# Mutating a minibinder against a Bet v1-like protein

Target, a Bet v1-like protein from Dikarya: MASRIPMSNFVIESAVIEAPFSDVWHLIKLQDFAKFYSALEKSEWVKGTSPDTDIVRWTFKDGTVLEVKQEEHSTIEHYITYSIISSQPALTYTSAVSTVRLYPVTSGEHAGQTFVTWTGNFSSDADADAIEDAKFKRREALTDLAKAVAKK

Starting minibinder: DELARLVRELRGNPEFRAAERAFRREMAEGGLSDEKREYILFRFRRRLRIIARQQRERRARAAR

Here is the predicted structure of the unmutated complex.
């Protein structure tokens, strides 16, 4: 039996993406996630509305449907924070709030590239399987993002 | 094993049938890495646990 690894209700995944900041930032809109994230079949505004009512539906290829609410969108500090407001099938935990944040890499061998973090804060009733699923999805999405912005 | 027990418990459940169809479609895709295959199986098993819990909860409420 493998020993258990300590778990927390906070997750973070990150990547350095070999692409200019503006190319990566352009894709970081909740309604555009299906343009890069291979697990999504569709992403679309639920109400087609103002920033104050921004609910996006993510339809996954596995049949899962999430509705996410844009809680903050900073074009100055380059992050987007969203919460899950509904899920079919229902979530196994009460709440999750996630942030995708970008930083330009300004020096060193990777200067001109983009550092992306994708965090999540989960309610204390999220179990180890929910946390592992969230981490894998974030890693998968970051890999897909890198592919979508890659220059030939 | 756990997957076999869940499949038996969920026989006839329409949510299980939908999850099984999605699982089979996903596993049939070309070019899957071993890591991706293991993740798909993990997610399927997890989804079955969720469906089973919800079914037990519905039955418990109905019995009151």
């Amino acid at each position: 039996m493998a020993s258990r690894i300590p778990m927390s209700n906070f997750v973070i995944e990150s990547a350095v993406i070999e692409a200019p900041f503006s190319d990566v930032w352009h894709l970081i809109k909740l309604q555009d996630f299906a343009k890069f994230y291979s697990a999504l079949e569709k992403s679309e505004w639920v109400k087609g509305t103002s920033p104050d009512t921004d609910i996006v539906r993510w339809t996954f290829k596995d049949g899962t449907v999430l509705e996410v609410k844009q809680e903050e969108h900073s074009t100055i500090e380059h992050y987007i924070t969203y919460s899950i407001i509904s899920s079919q099938p229902a979530l196994t935990y009460t709440s999750a709030v996630s942030t995708v944040r970008l930083y330009p890499v300004t020096s060193g061998e990777h200067a001109g590239q983009t550092f992306v973090t994708w965090t999540g804060n989960f309610s204390s009733d999220a179990d180890a399987d929910a946390i592992e699923d969230a981490k894998f999805k974030r890693r998968e999405a970051l890999t897909d993002l890198a592919k979508a912005v890659a220059k030939k | 094993d756990e997957l076999a027990r869940l499949v038996r418990e969920l026989r006839g459940n329409p949510e299980f049938r939908a999850a099984e169809r999605a699982f089979r479609r996903e596993m049939a895709e070309g070019g899957l890495s071993d890591e991706k295959r293991e993740y798909i199986l993990f997610r399927f098993r997890r989804r079955l646990r969720i469906i089973a819990r919800q079914q037990r909860e519905r039955r418990a409420r109905a019995a009151r």

All structures and binding outcomes here are computed predictions, and none has been tested by experiment.

## 1. Y39E+F42I

Given Y39E+F42I, the variant is expected to fall short of the starting design in binding the target. On binder helix 3, Y39 hydrogen-bonds to target D133 and rests against target F136, while F42 covers target D129, E132 and D133. The variant cannot be placed reliably. A glutamate may be repelled by this acidic target helix, but its effect cannot be separated from that of F42I. Both mutations are dropped.

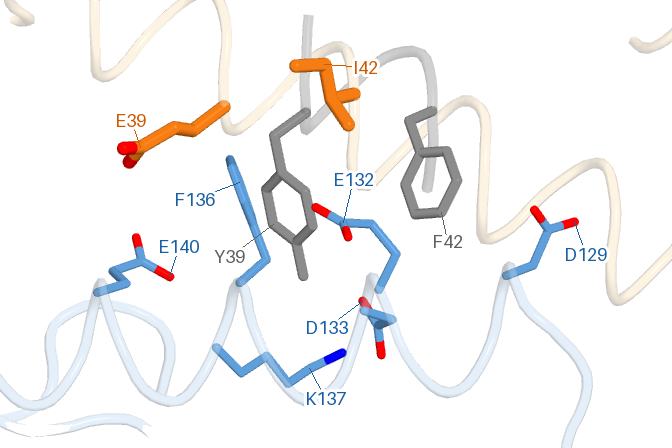
Y39E+F42I near target D129, E132, D133 and F136, with old side chains in gray, new ones in orange and target residues in blue. Throughout, dashed lines are the polar contacts of just the one model drawn; the discussion ignores those that don't recur across predictions.

## 2. I50M

With I50M, the binder is predicted to hold the target more strongly than the starting design does. This helix 3 position shifts from T92 to P89 in a target loop, where the longer, flexible methionine may fit well against the proline ring. Binder R46 gains a salt bridge to target D133, binder R43 trades target D62 for E140, and binder E35 leaves target F136. I50M is carried forward.

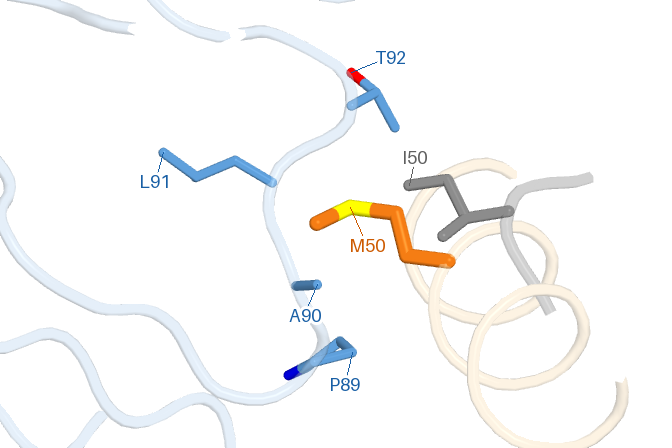
I50M beside target P89, A90, L91 and T92.

## 3. Q54W

The Q54W variant shows reduced predicted binding relative to the best design so far. Q54, on binder helix 3, lies against target P89 and hydrogen-bonds to target Q88 and the A90 backbone. No dependable pose emerges with tryptophan, which may be too bulky here and cannot both donate and accept hydrogen bonds as an amide does. Q54 stays.

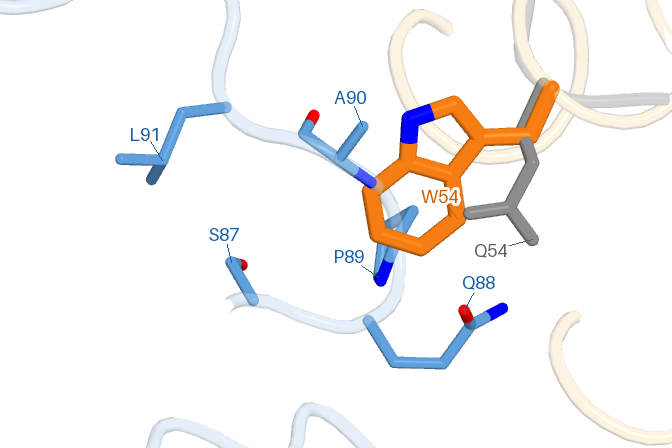
Q54W laid onto the earlier design's pose, near target Q88, P89 and A90.

## 4. F42M+R47S

The computed binding outcome for F42M+R47S, compared with the best design so far, is a loss. Binder F42 lies along the acidic target helix. R47, also on binder helix 3, forms a salt bridge with target D62, touches P89, and hydrogen-bonds to T64 and the backbone of D62 and G63. Serine is probably too short for that network, though the new pose is uncertain and either mutation could contribute. Neither is kept.

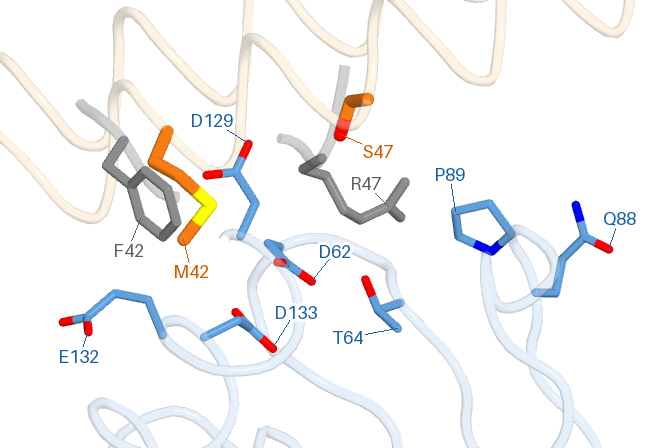
R47S and F42M with target D62, T64, P89, D129, E132 and D133.

## 5. R43G+Q54V

With the best design so far as the baseline, R43G+Q54V lowers predicted affinity. Binder helix 3 gives up the arginine that pairs with target E140 and the glutamine that bonds to target Q88 and A90. The model leaves the new contacts unresolved, but neither replacement has a polar side chain, and glycine may also loosen the helix. Both are discarded.

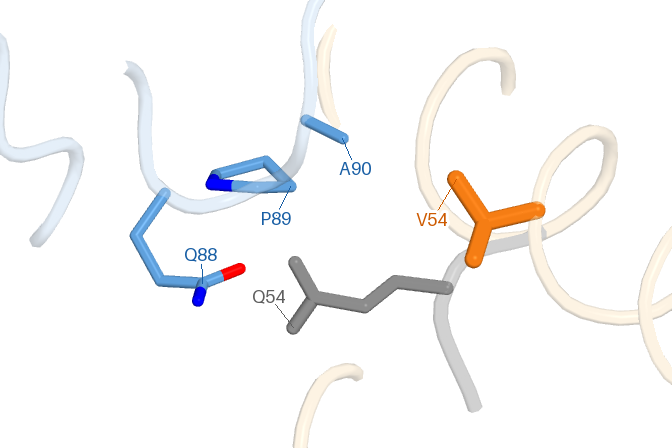
Q54V beside target Q88, P89 and A90.

## 6. D1G+A18E+F42P+Q54R

If D1G+A18E+F42P+Q54R goes ahead, the best design so far is expected to remain the better binder by a wide margin. The binder's terminal D1 has no lasting target contact, A18 on helix 2 grazes target D62, and F42 and Q54 engage the target's acidic helix and P89 loop, respectively. The variant has no trustworthy pose. Proline probably disrupts helix 3, and E18 might repel target D62, but neither effect is isolated. The set is dropped.

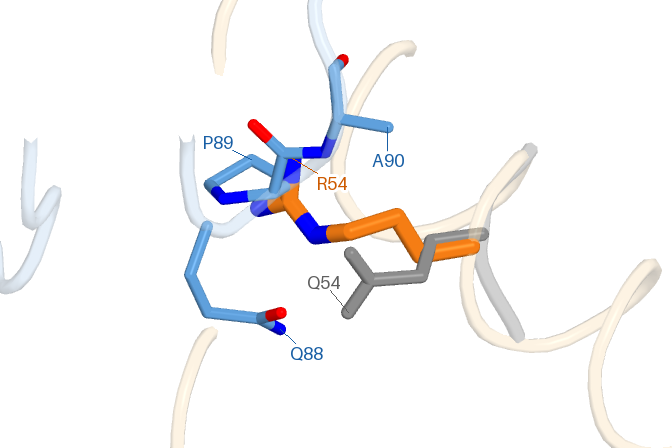
Q54R laid onto the earlier design's pose, with target Q88, P89 and A90.

## 7. E15Y+R47V+M50I+I51M

Given E15Y+R47V+M50I+I51M, the variant is expected to roughly equal the best design so far in binding. On binder helix 2, Y15 replaces a hydrogen bond to target Q88 with packing. On helix 3, V47 only brushes target D62 and T64, I50 touches target P89 and T92, and M51 loses the contact I51 makes with target P89. Binder R43 and Q54 also lose their polar links. New packing, including binder E35 against target F136, may compensate, but the contacts do not fully explain the tie. Nothing is carried forward.

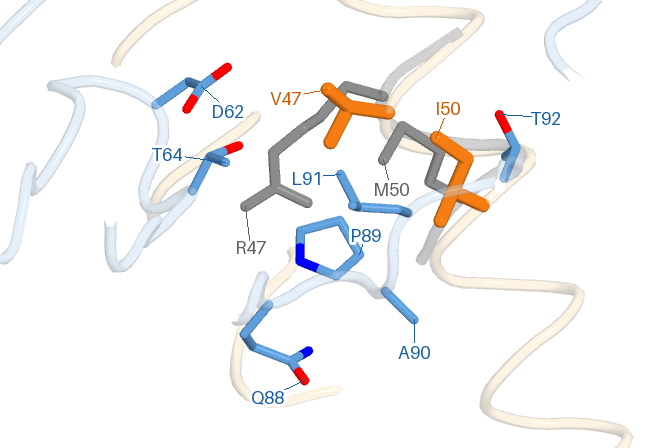
R47V and M50I with target D62, T64, P89 and T92.

## 8. R47Q+R53K

If the binder takes R47Q+R53K, it is predicted to bind less strongly than the best design so far. Binder Q47 retains hydrogen bonds to target T64 and the D62 backbone, but a neutral amide cannot keep the salt bridge. Further along helix 3, K53 loses arginine's faint contact with target L91 and T92. The missing charge at 47 is a plausible cause, although binder R43 and Q54 also lose bonds to target E140 and A90, respectively. The pair is set aside.

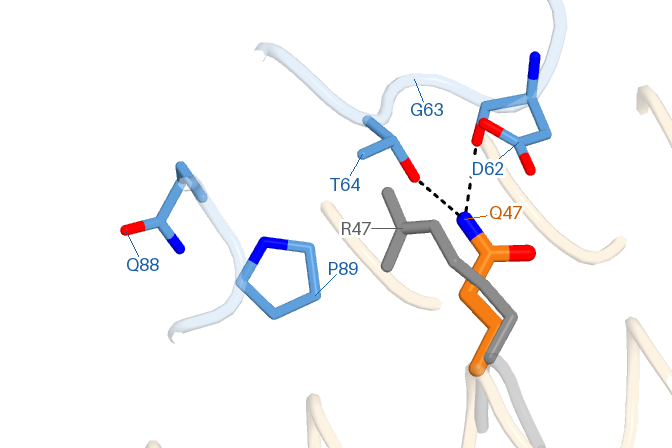
R47Q near target D62, G63, T64 and P89.

## 9. K36R+Y39W

The K36R+Y39W variant shows greatly reduced modeled binding compared with the best design so far. Early in binder helix 3, K36 pairs with target E140 and Y39 leans on target F136. Although charge and aromatic character are preserved, no clear binding mode results. This patch may have little room for larger side chains, but which mutation matters is unknown. K36 and Y39 stay.

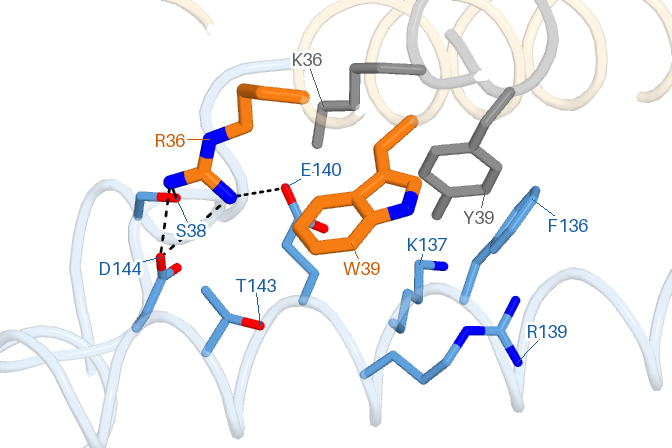
Y39W and K36R near target F136, K137, R139 and E140.

## 10. R46L+I51G

The predicted binding outcome for R46L+I51G, against the best design so far, is a gain. On binder helix 3, R46 contacts target D129 and A130 and forms a salt bridge with D133, whereas L46 simply sits against D133. Binder G51 keeps only a trace of isoleucine's contact with target P89, and binder R47 loses its salt bridge and backbone bonds to the target D62 loop. These thinner contacts do not explain the gain, though leucine may cost less to bury and immobilize than arginine. Both mutations are carried forward.

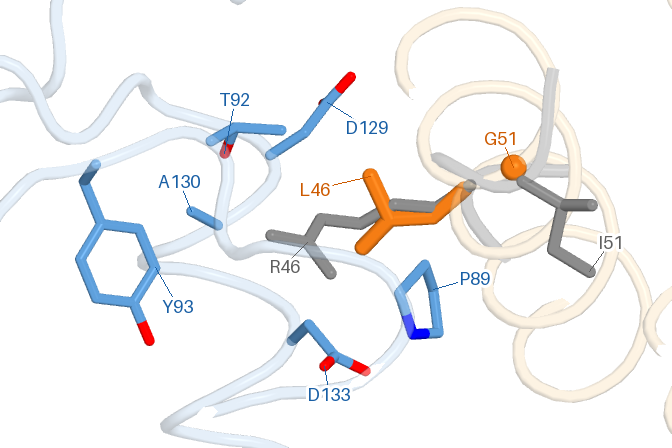
R46L+I51G with target P89, T92, D129, A130 and D133.

## 11. A22N+R53K

Taking the best design so far as the baseline, A22N+R53K raises computed affinity. On binder helix 2, A22 touches target D62, and the larger, polar N22 reaches target K61 as well. Binder K53 gives up a marginal contact with target T92, while binder R25 comes close to the like-charged target K61. The broader contact at 22 may account for the gain, but neither mutation is tested alone. Both are kept.

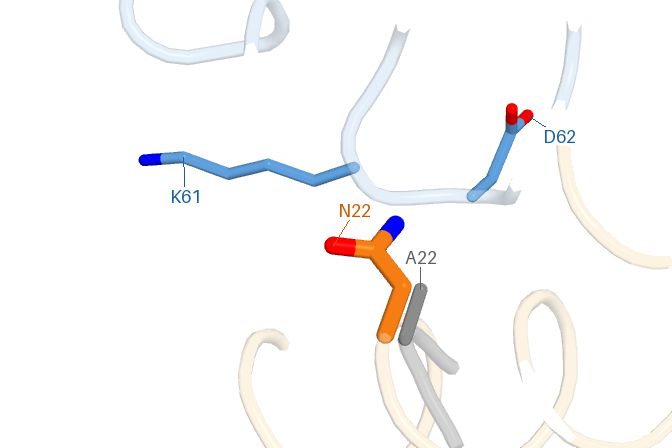
A22N beside target K61 and D62.

## 12. F42M

If F42M goes ahead, the best design so far is predicted to remain the better binder. Binder F42 spans target D129, E132 and D133, while M42 misses D129. Added packing by binder E35, K36 and Y39 does not make up the difference. In this background, the rigid ring may cover the target helix better than a flexible chain does. The mutation is not adopted.

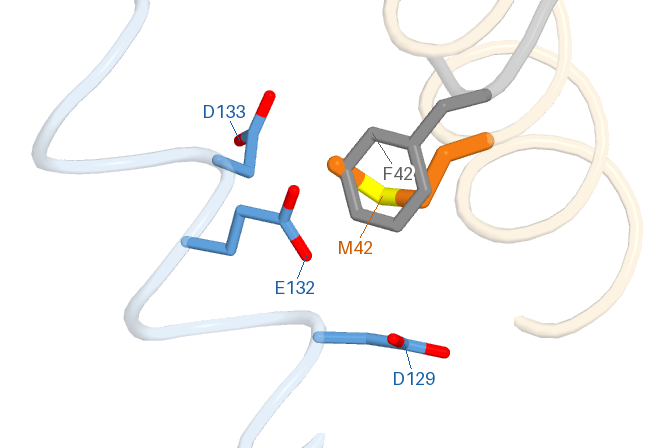
F42M against target D129, E132 and D133.

## 13. R47Q+R49K

Given R47Q+R49K, the variant is expected to fall far short of the best design so far in binding. Binder Q47 hydrogen-bonds to target D62 but loses arginine's contacts with target T64 and P89. K49, also on binder helix 3, preserves the salt bridge to target D129. As in variant 8, suspicion falls on removing a positive charge beside target D62, although the contacts hardly explain so large a loss. Both are dropped.

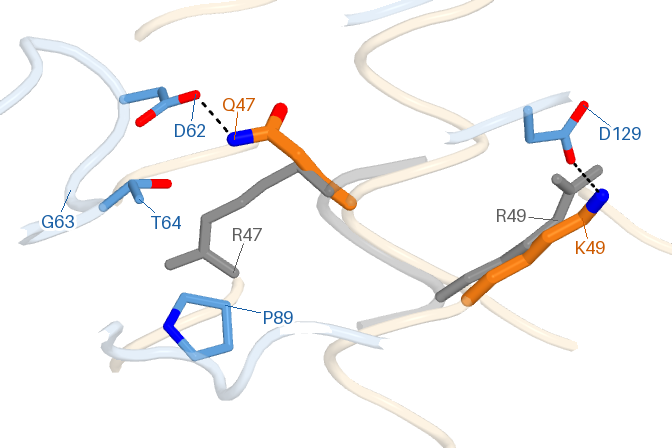
R47Q+R49K with target D62, T64, P89 and D129.

## 14. K36S+Y39F+F42R+R47S

With K36S+Y39F+F42R+R47S, the binder is predicted to bind much less strongly than the best design so far. The original helix 3 residues engage target E140, F136, the D129 to D133 patch and D62, respectively. Where the variant sits is uncertain. Shortening K36 and R47 while altering both aromatics probably disturbs too much of the binding face at once. None is kept.

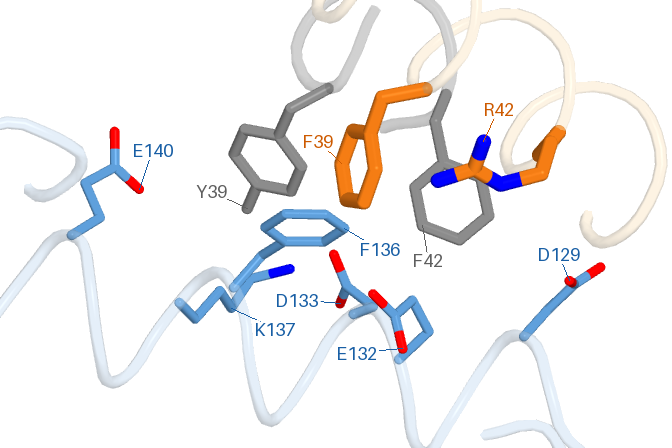
Y39F and F42R laid onto the earlier design's pose, near target D129, E132, D133 and F136.

## 15. F42M+R43K+R49K+E57I

The F42M+R43K+R49K+E57I variant shows improved predicted binding over the best design so far. Along binder helix 3, K43 pairs with target D62 in place of E140, and K49 bridges to target D127 as well as D129. Binder M42 now keeps all of phenylalanine's partners, and I57 grazes target A90, whereas E57 makes no stable contact. Binder E35 also gains a salt bridge to target R139, though helix 2 loses some contact with target K61 and D62.

Since F42M alone is unfavorable, the gain probably depends on its companions, perhaps through better pairing with the target's acidic loops. All four are carried forward.

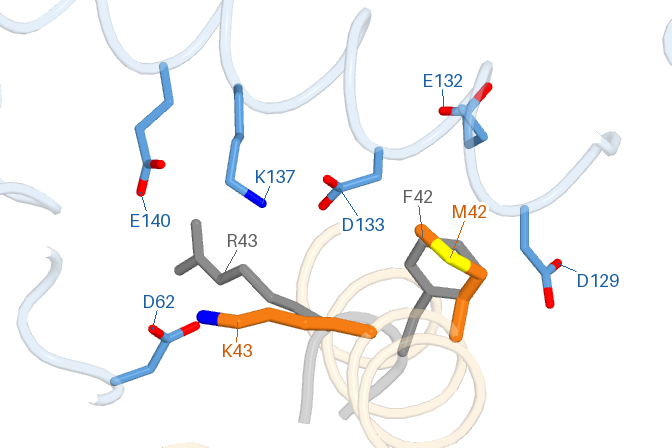
F42M and R43K with target D62, D129, E132, D133 and E140.

## 16. R47H+M50Y

The modeled binding outcome for R47H+M50Y, compared with the best design so far, is a large loss. Beforehand, binder R47 bonds to target D62 and binder M50 nestles against target P89 and L91. The variant docks differently, with H47 on target F136 and Y50 hydrogen-bonded to target D133 and K137. A shorter, mostly neutral histidine and a bulky tyrosine may no longer suit the original loop sites. Neither is retained.

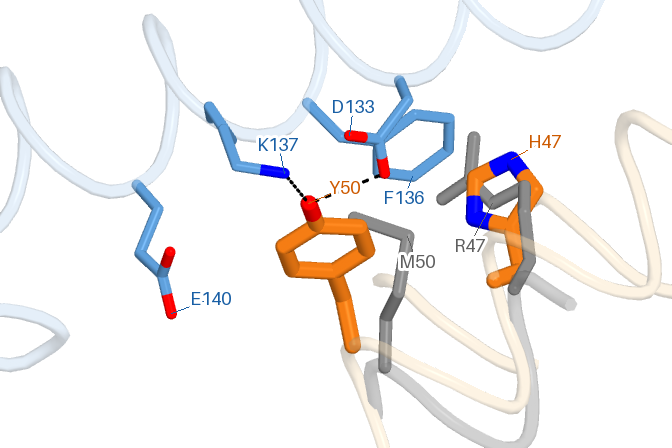
M50Y and R47H near target D133, F136, K137 and E140, with the old binder laid onto the new pose.

## 17. L3V+R58D

With the best design so far as the baseline, L3V+R58D raises predicted affinity. Position 3, on binder helix 1, makes no persistent target contact with either side chain. Late in helix 3, R58 skims target Q88, and D58 loses even that. The contacts do not explain the gain, which may be an indirect effect on the binder's fold or charge balance. Both mutations are kept.

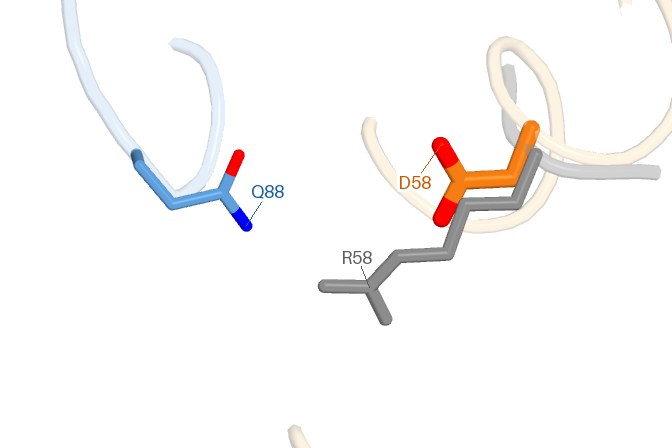
R58D near target Q88.

## The final design and what the target favors

Variant 17 is the best design overall and is predicted to bind far better than the start. It carries L3V+A22N+F42M+R43K+R46L+R49K+I50M+I51G+R53K+E57I+R58D.

Final sequence: DEVARLVRELRGNPEFRAAERNFRREMAEGGLSDEKREYILMKFRLRLKMGAKQQRIDRARAAR

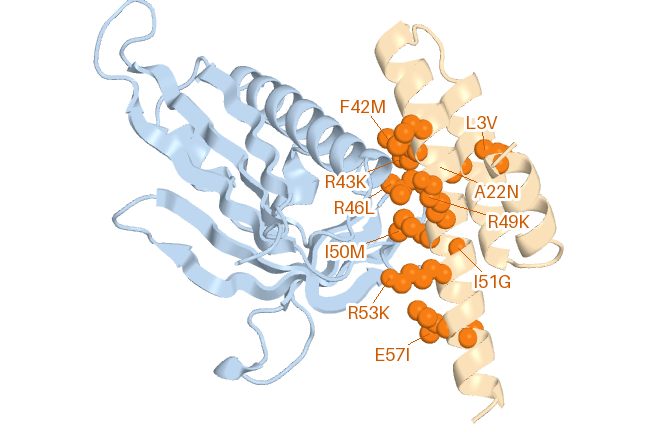
The final complex, with the target in pale blue, the binder in pale orange and side chains that differ from the start as orange spheres.

The final interface is modeled with confidence, and binder helix 3 carries most of it. Against the target helix, the predictions favor Y39 packed with target F136 and hydrogen-bonded to target D133 and K137, next to nonpolar side chains at binder positions 42 and 46. Phenylalanine is preferred at 42 in the direct comparison, and methionine succeeds only alongside other changes.

Around this center, they favor complementary charges: binder K36 with target E140, binder K43 and R47 with target D62, binder R45 and K49 with the target D127/D129 patch, and binder E35 with target R139. The target stretch from Q88 to L91 suits a flexible, nonpolar M50, the only mutation to give a gain alone, with hydrogen bonds from binder K53 and Q54. From helix 2, E15 and N22 add contacts to target Q88 and D62, respectively.

The predictions argue against tryptophan at binder position 54 and, from combined mutations only, against replacing K36 or Y39 or putting proline at 42 or glycine at 43. They also favor keeping R47, since variants without it at best tie with their parent.